PhnH, a protein of the bacterial C-P lyase system, poses a problem of mixed chemistry: the site combines a helix, a strand edge and loops, with greasy side chains lying beside acids and serines. A binder has to cover the former while leaving the latter hydrogen-bonded. Every structure and binding verdict here comes from computation, and none from experiment.

The target: MRIPLQASASLSFQHQQARAYRTLLMAFAYPARLQQLEVGAMQACIDCLLDTATRVALSVGSHAWCERILATGAMLSSQPEWVFAGPALADLDSIPTGSREVPEEGATVVIGVEALSETALHTPGELCIGARGAGLKEPTLLFVSGLKRGVIEHHQAWHGEYPCGVDLLLCAGRQVVALPRHLTLELR

The starting nanobody, numbered sequentially rather than by an antibody scheme: QVQLVETGGGLVQAGGSLRLSCAASGRPISDYIMAWFRQAPGTEREFVALIFDDGLALYADSVKGRFVISRDNDKNMAYLQMNSLKSEDTAIYYCGALDREKSVILVGSGSYDYWGQGTQVTVSS

Here is the predicted structure of the unmutated complex.
Amino acid sequence: MRIPLQASASLSFQHQQARAYRTLLMAFAYPARLQQLEVGAMQACIDCLLDTATRVALSVGSHAWCERILATGAMLSSQPEWVFAGPALADLDSIPTGSREVPEEGATVVIGVEALSETALHTPGELCIGARGAGLKEPTLLFVSGLKRGVIEHHQAWHGEYPCGVDLLLCAGRQVVALPRHLTLELR
Amino acid sequence: QVQLVETGGGLVQAGGSLRLSCAASGRPISDYIMAWFRQAPGTEREFVALIFDDGLALYADSVKGRFVISRDNDKNMAYLQMNSLKSEDTAIYYCGALDREKSVILVGSGSYDYWGQGTQVTVSS
Repeated sequence: MRIPLQASASLSFQHQQARAYRTLLMAFAYPARLQQLEVGAMQACIDCLLDTATRVALSVGSHAWCERILATGAMLSSQPEWVFAGPALADLDSIPTGSREVPEEGATVVIGVEALSETALHTPGELCIGARGAGLKEPTLLFVSGLKRGVIEHHQAWHGEYPCGVDLLLCAGRQVVALPRHLTLELR
Repeated sequence: QVQLVETGGGLVQAGGSLRLSCAASGRPISDYIMAWFRQAPGTEREFVALIFDDGLALYADSVKGRFVISRDNDKNMAYLQMNSLKSEDTAIYYCGALDREKSVILVGSGSYDYWGQGTQVTVSS
């Protein structure tokens, strides 16, 4: 791979992007575990995961990110690979879940939330999510504020027969956590 | 409940322009994201453009740079200025309204709760 000369002046930016990308990969590899980024988590998801070959959809709650998402060259589509949504996402049945033949066509939903923690937040309306499944040695608790409970409740509905379903990425500030389709999620 | 009526369709030669209007009644359009979809015979309704209540607009790739969506909340109107029209733009154009508080997928026609009856645009070559 050849690096353009004008990109050499941004070498520290390229290293920052590479580190952000690795952190996002670690979020998927170690599901339900908070990962810490050096940049905003929503920004990292947009900058690292989208390109001109990527199909995206947007919800009302993603208004603040619309211009950045489109600047990546990603294509608006009713058959998205990535859905950028706010925490009140209600149109849960329209999200692609894939098929047994092409399970990878199940979408990943990226949701900006107010806060994420591995311990109680003690904020009004926080959710306590119990997670278990492959990639976890033992049941794990995750605390989220600023997310409608229906999103977590619907996660199991998206998951018909494995490997169909929808993966979730939750972003708060510089923190990200993946809740892949194979997990069993329980609101406590 | 909001009622929507489209006007401004017609026959136009390729390269020409048309301006569609969507008159809303019953509720102020400031409560809604306004959108235009179109449907050619034998196809599903296709997203054309949308405009948020604050004026931010998004466009389908096929119309970007040629069409301009706008809104006038004081007159309860939304508009679609269509320039550099092509034969593939021939369709029935529908105005749709989506409650701005509803967190749904913006480019899916199923997300929109209210529709006008449509106005025909025909582009001749």

Changes are always in the binder, and target residues are identified as such. The starting design is the current lead until a mutant displaces it.

First comes I33→V/L98→E/L106→Y. I33 in CDR1 rests on target V60, which L98 in CDR3 grazes, while L106, also in CDR3, pairs its backbone with target L58 and lies against target L58, S59 and V60. Computed against the current lead, the result is strongly negative for binding. V33 and E98 make no steady contact and Y106 loses the backbone pairing, so the likely cost is a general loosening around that strand.

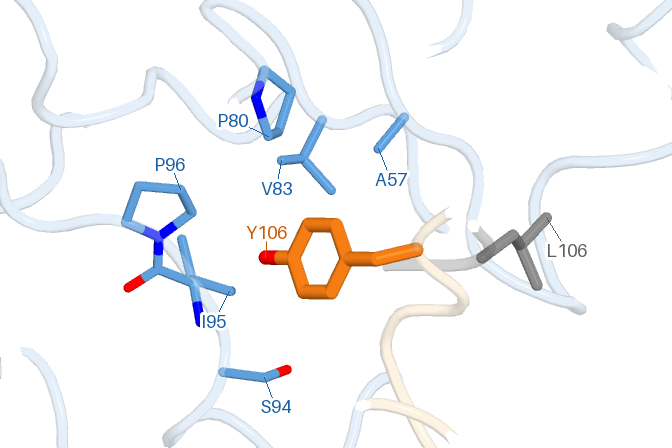
L106→Y near target A57, V83 and I95, with the old binder laid onto the new pose, the old side chain gray, the new one orange and the target blue. Each close-up shows one of several predicted models, with close polar atoms joined by dashes; the text goes by what most predictions agree on, which may be fewer bonds.

In CDR2, F52→W/D54→T/L56→S alters the face that meets the helix: F52 touches target H63 and C66, D54 hydrogen-bonds to H63, and L56 contacts target H63 and E67. The changes are predicted to compromise affinity severely. W52 keeps H63 and bonds to the target V60 backbone, but T54 and S56 only skim H63, probably leaving the helix poorly held.

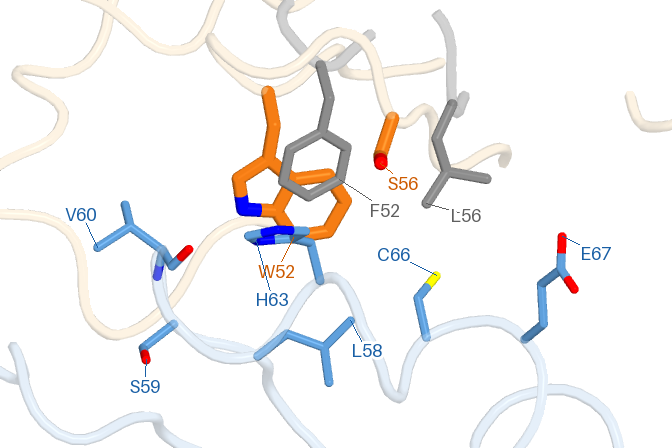
F52→W and L56→S with target V60, H63, C66 and E67.

D54→L replaces just the hydrogen-bond partner of target H63. As I read the model, this is a large loss for binding. Leucine finds no steady contact, and L56 slips off H63 too. The histidine seems to need a polar partner here.

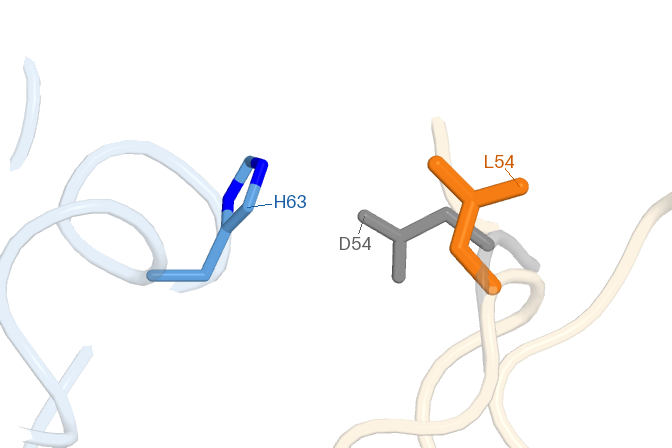
D54→L beside target H63.

F52→L/I105→F/V107→L combines the helix contact at 52 with CDR3 positions that touch target A57 and L76, respectively. By the model's reckoning, this mutant binds far more weakly than the current lead. It has no reliable pose, so contacts cannot identify the cause.

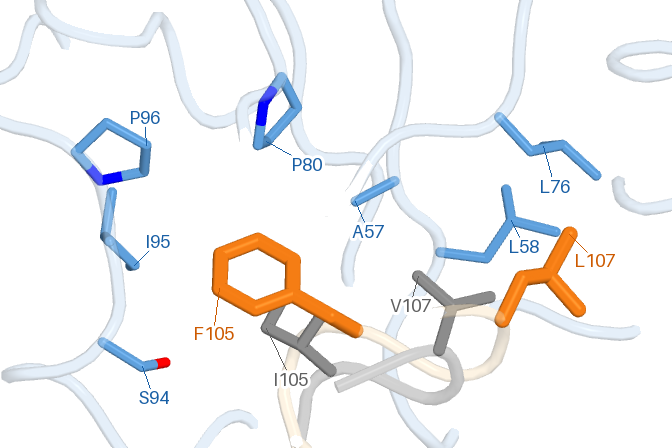
I105→F and V107→L among target A57, L58, L76 and I95.

F52→L/D54→L/L56→Q again alters the residues facing target H63, C66 and E67. The computed outcome is heavily negative for binding, with no dependable placement. D54→L is damaging alone and may account for much of this.

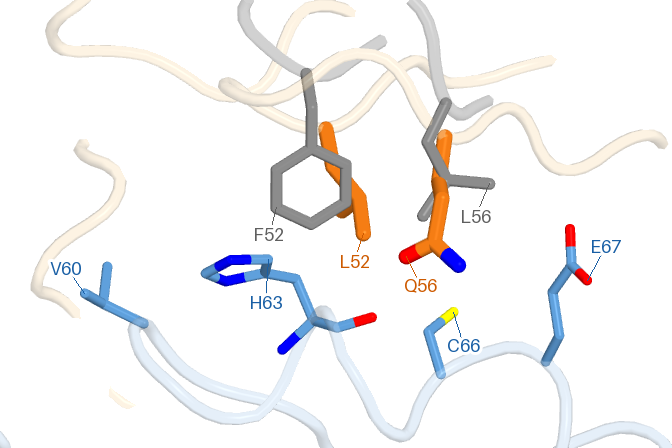
L56→Q and F52→L near target H63, C66 and E67.

F52→L/L106→D/S111→Q touches the helix contact, the strand pairing and the hydrogen bond from S111 in CDR3 to target D91. Predicted affinity falls sharply, and the pose is again uncertain. Recurring F52→L is a suspect, but it never appears alone, and an aspartate beside target V60 could also be costly.

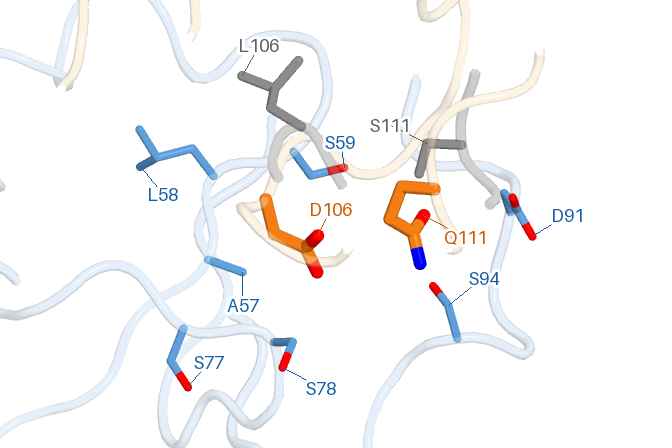
L106→D and S111→Q with target L58, S59 and D91.

I105→F by itself enlarges a side chain that touches target A57. I read the prediction as a non-event for binding, and the current lead stays. The ring additionally reaches target S59, V83, L89, D91 and I95, and the contacts don't explain why that earns nothing. It does suggest that F52→L or V107→L was the trouble in the earlier combination.

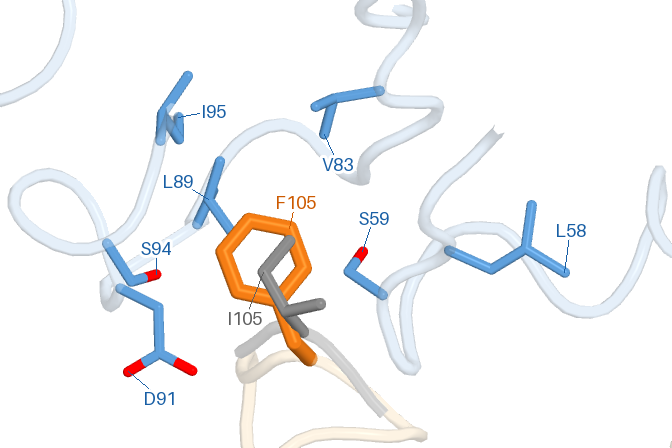
I105→F among target S59, V83, L89, D91 and I95.

L58→P/L98→F/L106→P changes the binder's L58, which sits in CDR2 against target C66, along with the residues grazing target V60 and pairing with the strand. The model makes this a far weaker binder, with no trustworthy pose. Proline lacks an amide hydrogen and could disrupt the pairing at 106, though the three changes cannot be separated.

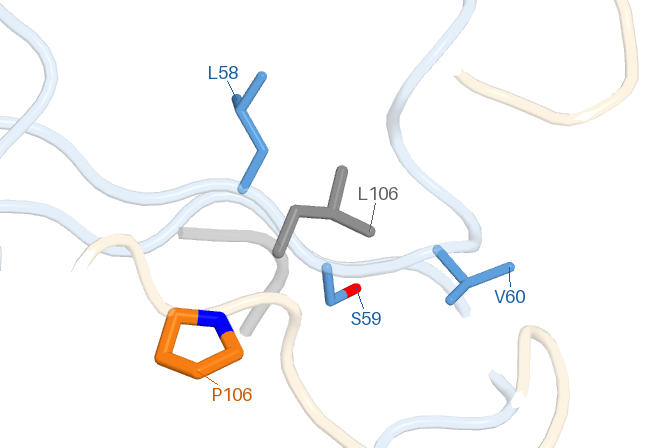
L106→P beside target L58, S59 and V60.

L58→R puts a charge at the binder position touching target C66. Computed against the current lead, it is strongly negative for binding. No pose is convincing, but I suspect this largely nonpolar part of the helix accommodates arginine poorly.

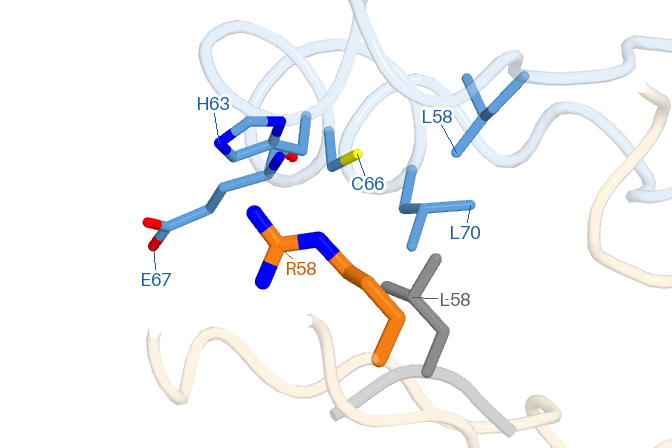
Binder L58→R near target C66, E67 and L70.

D53→W changes a CDR2 residue with no steady target contact. It boosts predicted affinity and becomes the current lead. The indole settles against target V60 and H63, apparently covering unused surface, which seems to outweigh L56 letting go of H63.

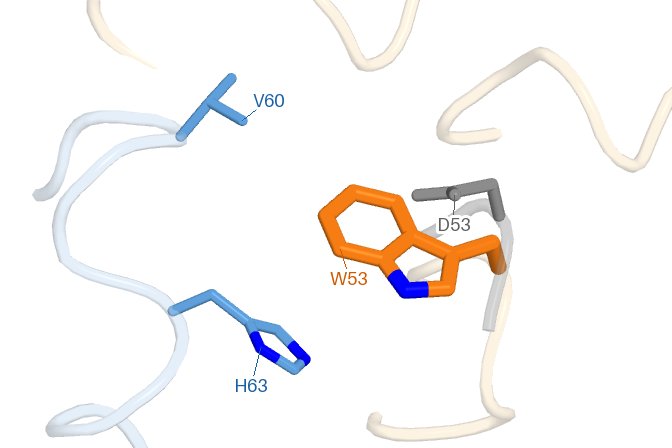
D53→W with target V60 and H63.

On that background comes L56→H/K102→W/V104→R. L56 touches target E67; in CDR3, K102 brushes target V60, and V104 pairs its backbone with V60 while touching target D91. To my eye the prediction is a loss for binding. H56 adds a hydrogen bond to E67, S111 regains one to D91, and the other changed positions keep their contacts, so the contacts leave the decline unexplained.

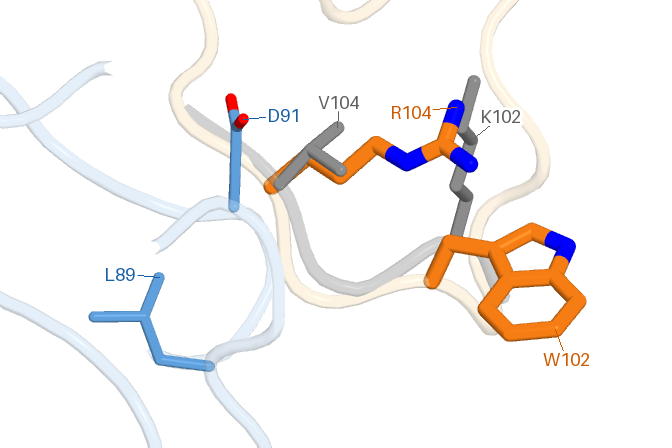
V104→R and K102→W near target L89 and D91.

I105→K changes a residue that now lies against target L89 and D91, with a backbone hydrogen bond to D91. The modelled mutant is a weaker binder than the current lead. Lysine keeps the D91 contacts and hydrogen-bonds to target S94, but leaves L89. Since phenylalanine was tolerated, nonpolar contact probably matters more here than added hydrogen bonds.

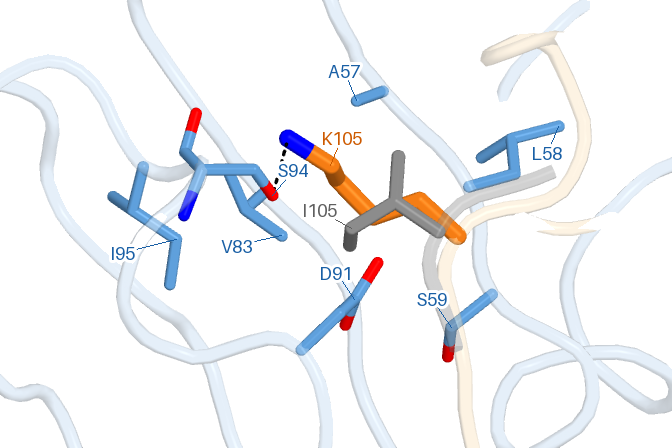
I105→K among target V83, D91, S94 and I95.

F52→Y/V104→G/G108→F alters the ring on target H63 and C66, the valine touching target V60 and D91, and a CDR3 glycine with no steady contact. The computed result is positive for binding, and all three changes are carried forward. Y52 keeps the helix contacts, G104 keeps the backbone pairing, and F108 reaches target S78, P80 and S94, while I105 gains target I95. The newly covered patch is a plausible reason, although no mutant isolates it.

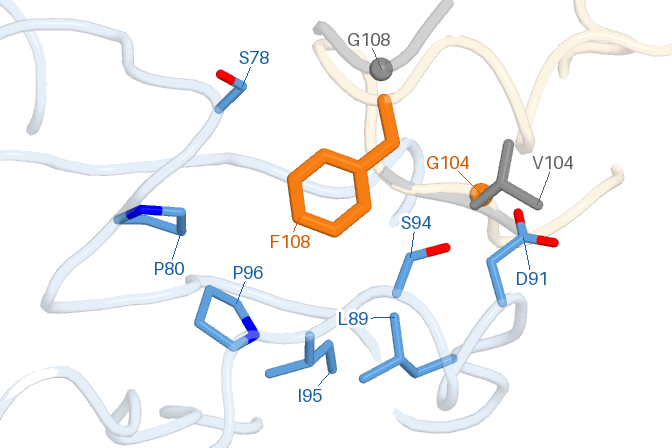
V104→G and G108→F with target S78, P80, D91 and S94.

V107→W enlarges the residue resting on target L76. It is predicted to compromise affinity badly. Tryptophan adds target L58 and S77, but F108 loses target S78 and P80, as though the indole crowds its neighbor out.

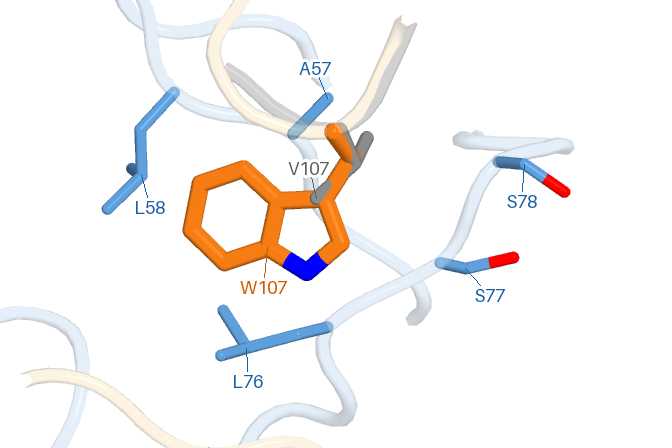
V107→W among target L58, L76, S77 and S78.

G110→S changes a CDR3 glycine that only grazes target D91. As I see the calculation, it is a gain for binding, and this mutant becomes the current lead. Serine hydrogen-bonds to target D91 and S94, and S111 adds a backbone bond to D91. A small hydroxyl apparently satisfies these polar groups without crowding them.

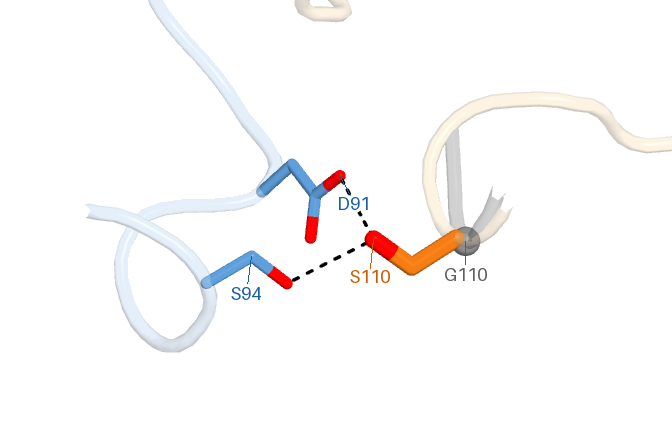
G110→S beside target D91 and S94.

Y52→R replaces the ring lying on target H63. By the model's reckoning, this is a weaker binder than the current lead. Arginine still touches H63, but D54 loses its hydrogen bond, L56 leaves target E67 and L106 leaves target S59. The ring may help seat its neighbors.

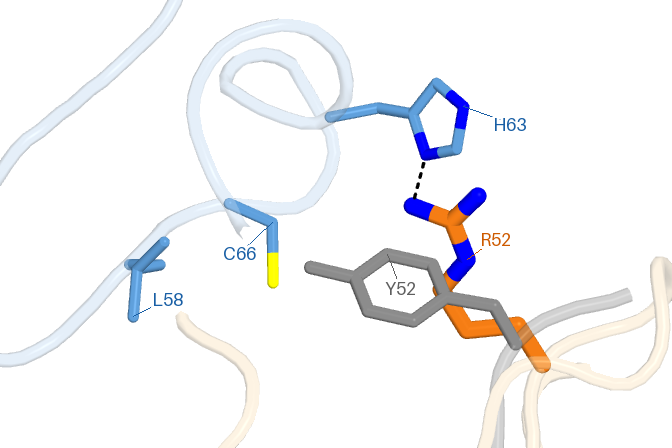
Y52→R with target L58, H63 and C66.

L98→I/D99→S/K102→G changes CDR3 near target V60, which L98 contacts, K102 brushes and D99 does not steadily reach. Computed against the current lead, the outcome is positive for binding, and the changes are kept. I98 holds V60 and the other two merely graze it, while W53 loses V60 and S103 and L106 also shed contacts. The interface contacts don't account for the gain.

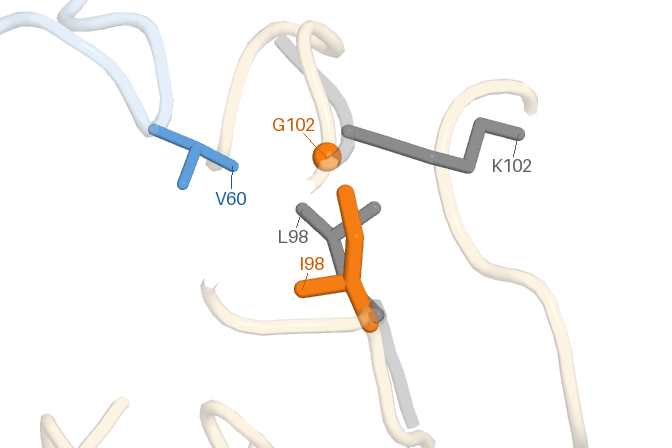
L98→I and K102→G near target V60.

That mutant is the best overall, with a confidently modelled interface and far better predicted binding than the start. It carries F52→Y/D53→W/L98→I/D99→S/K102→G/V104→G/G108→F/G110→S.

Its sequence: QVQLVETGGGLVQAGGSLRLSCAASGRPISDYIMAWFRQAPGTEREFVALIYWDGLALYADSVKGRFVISRDNDKNMAYLQMNSLKSEDTAIYYCGAISREGSGILVFSSSYDYWGQGTQVTVSS

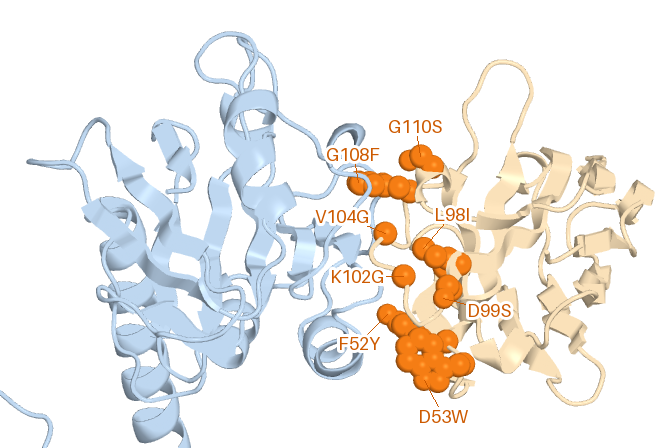
The final complex, with the target pale blue, the binder pale orange and the side chains that differ from the start as orange spheres.

The predictions favor a binder that holds the helix with CDR2 and the strand and loops with CDR3. Around target H63, they prefer phenylalanine or tyrosine at 52, tryptophan at 53 and a hydrogen-bonding aspartate at 54, with leucines at 56 and 58 along the helix. I33 and I98 cover target V60, while the backbones of G104 and L106 pair with target V60 and L58. Position 105 suits a hydrophobe facing target V83, L89 and I95. A compact V107 on target L76 leaves room for F108 near target P80, and serines at 110 and 111 satisfy target D91.

They disfavor arginine at 52 or 58, leucine at 54, lysine at 105 and tryptophan at 107. Replacing L106 or putting leucine at 52 also looks risky, though only combined changes speak to that. Extra contacts alone are no guarantee: the modelled gains tend to come where an idle position finds a suitable partner and the main anchors stay in place.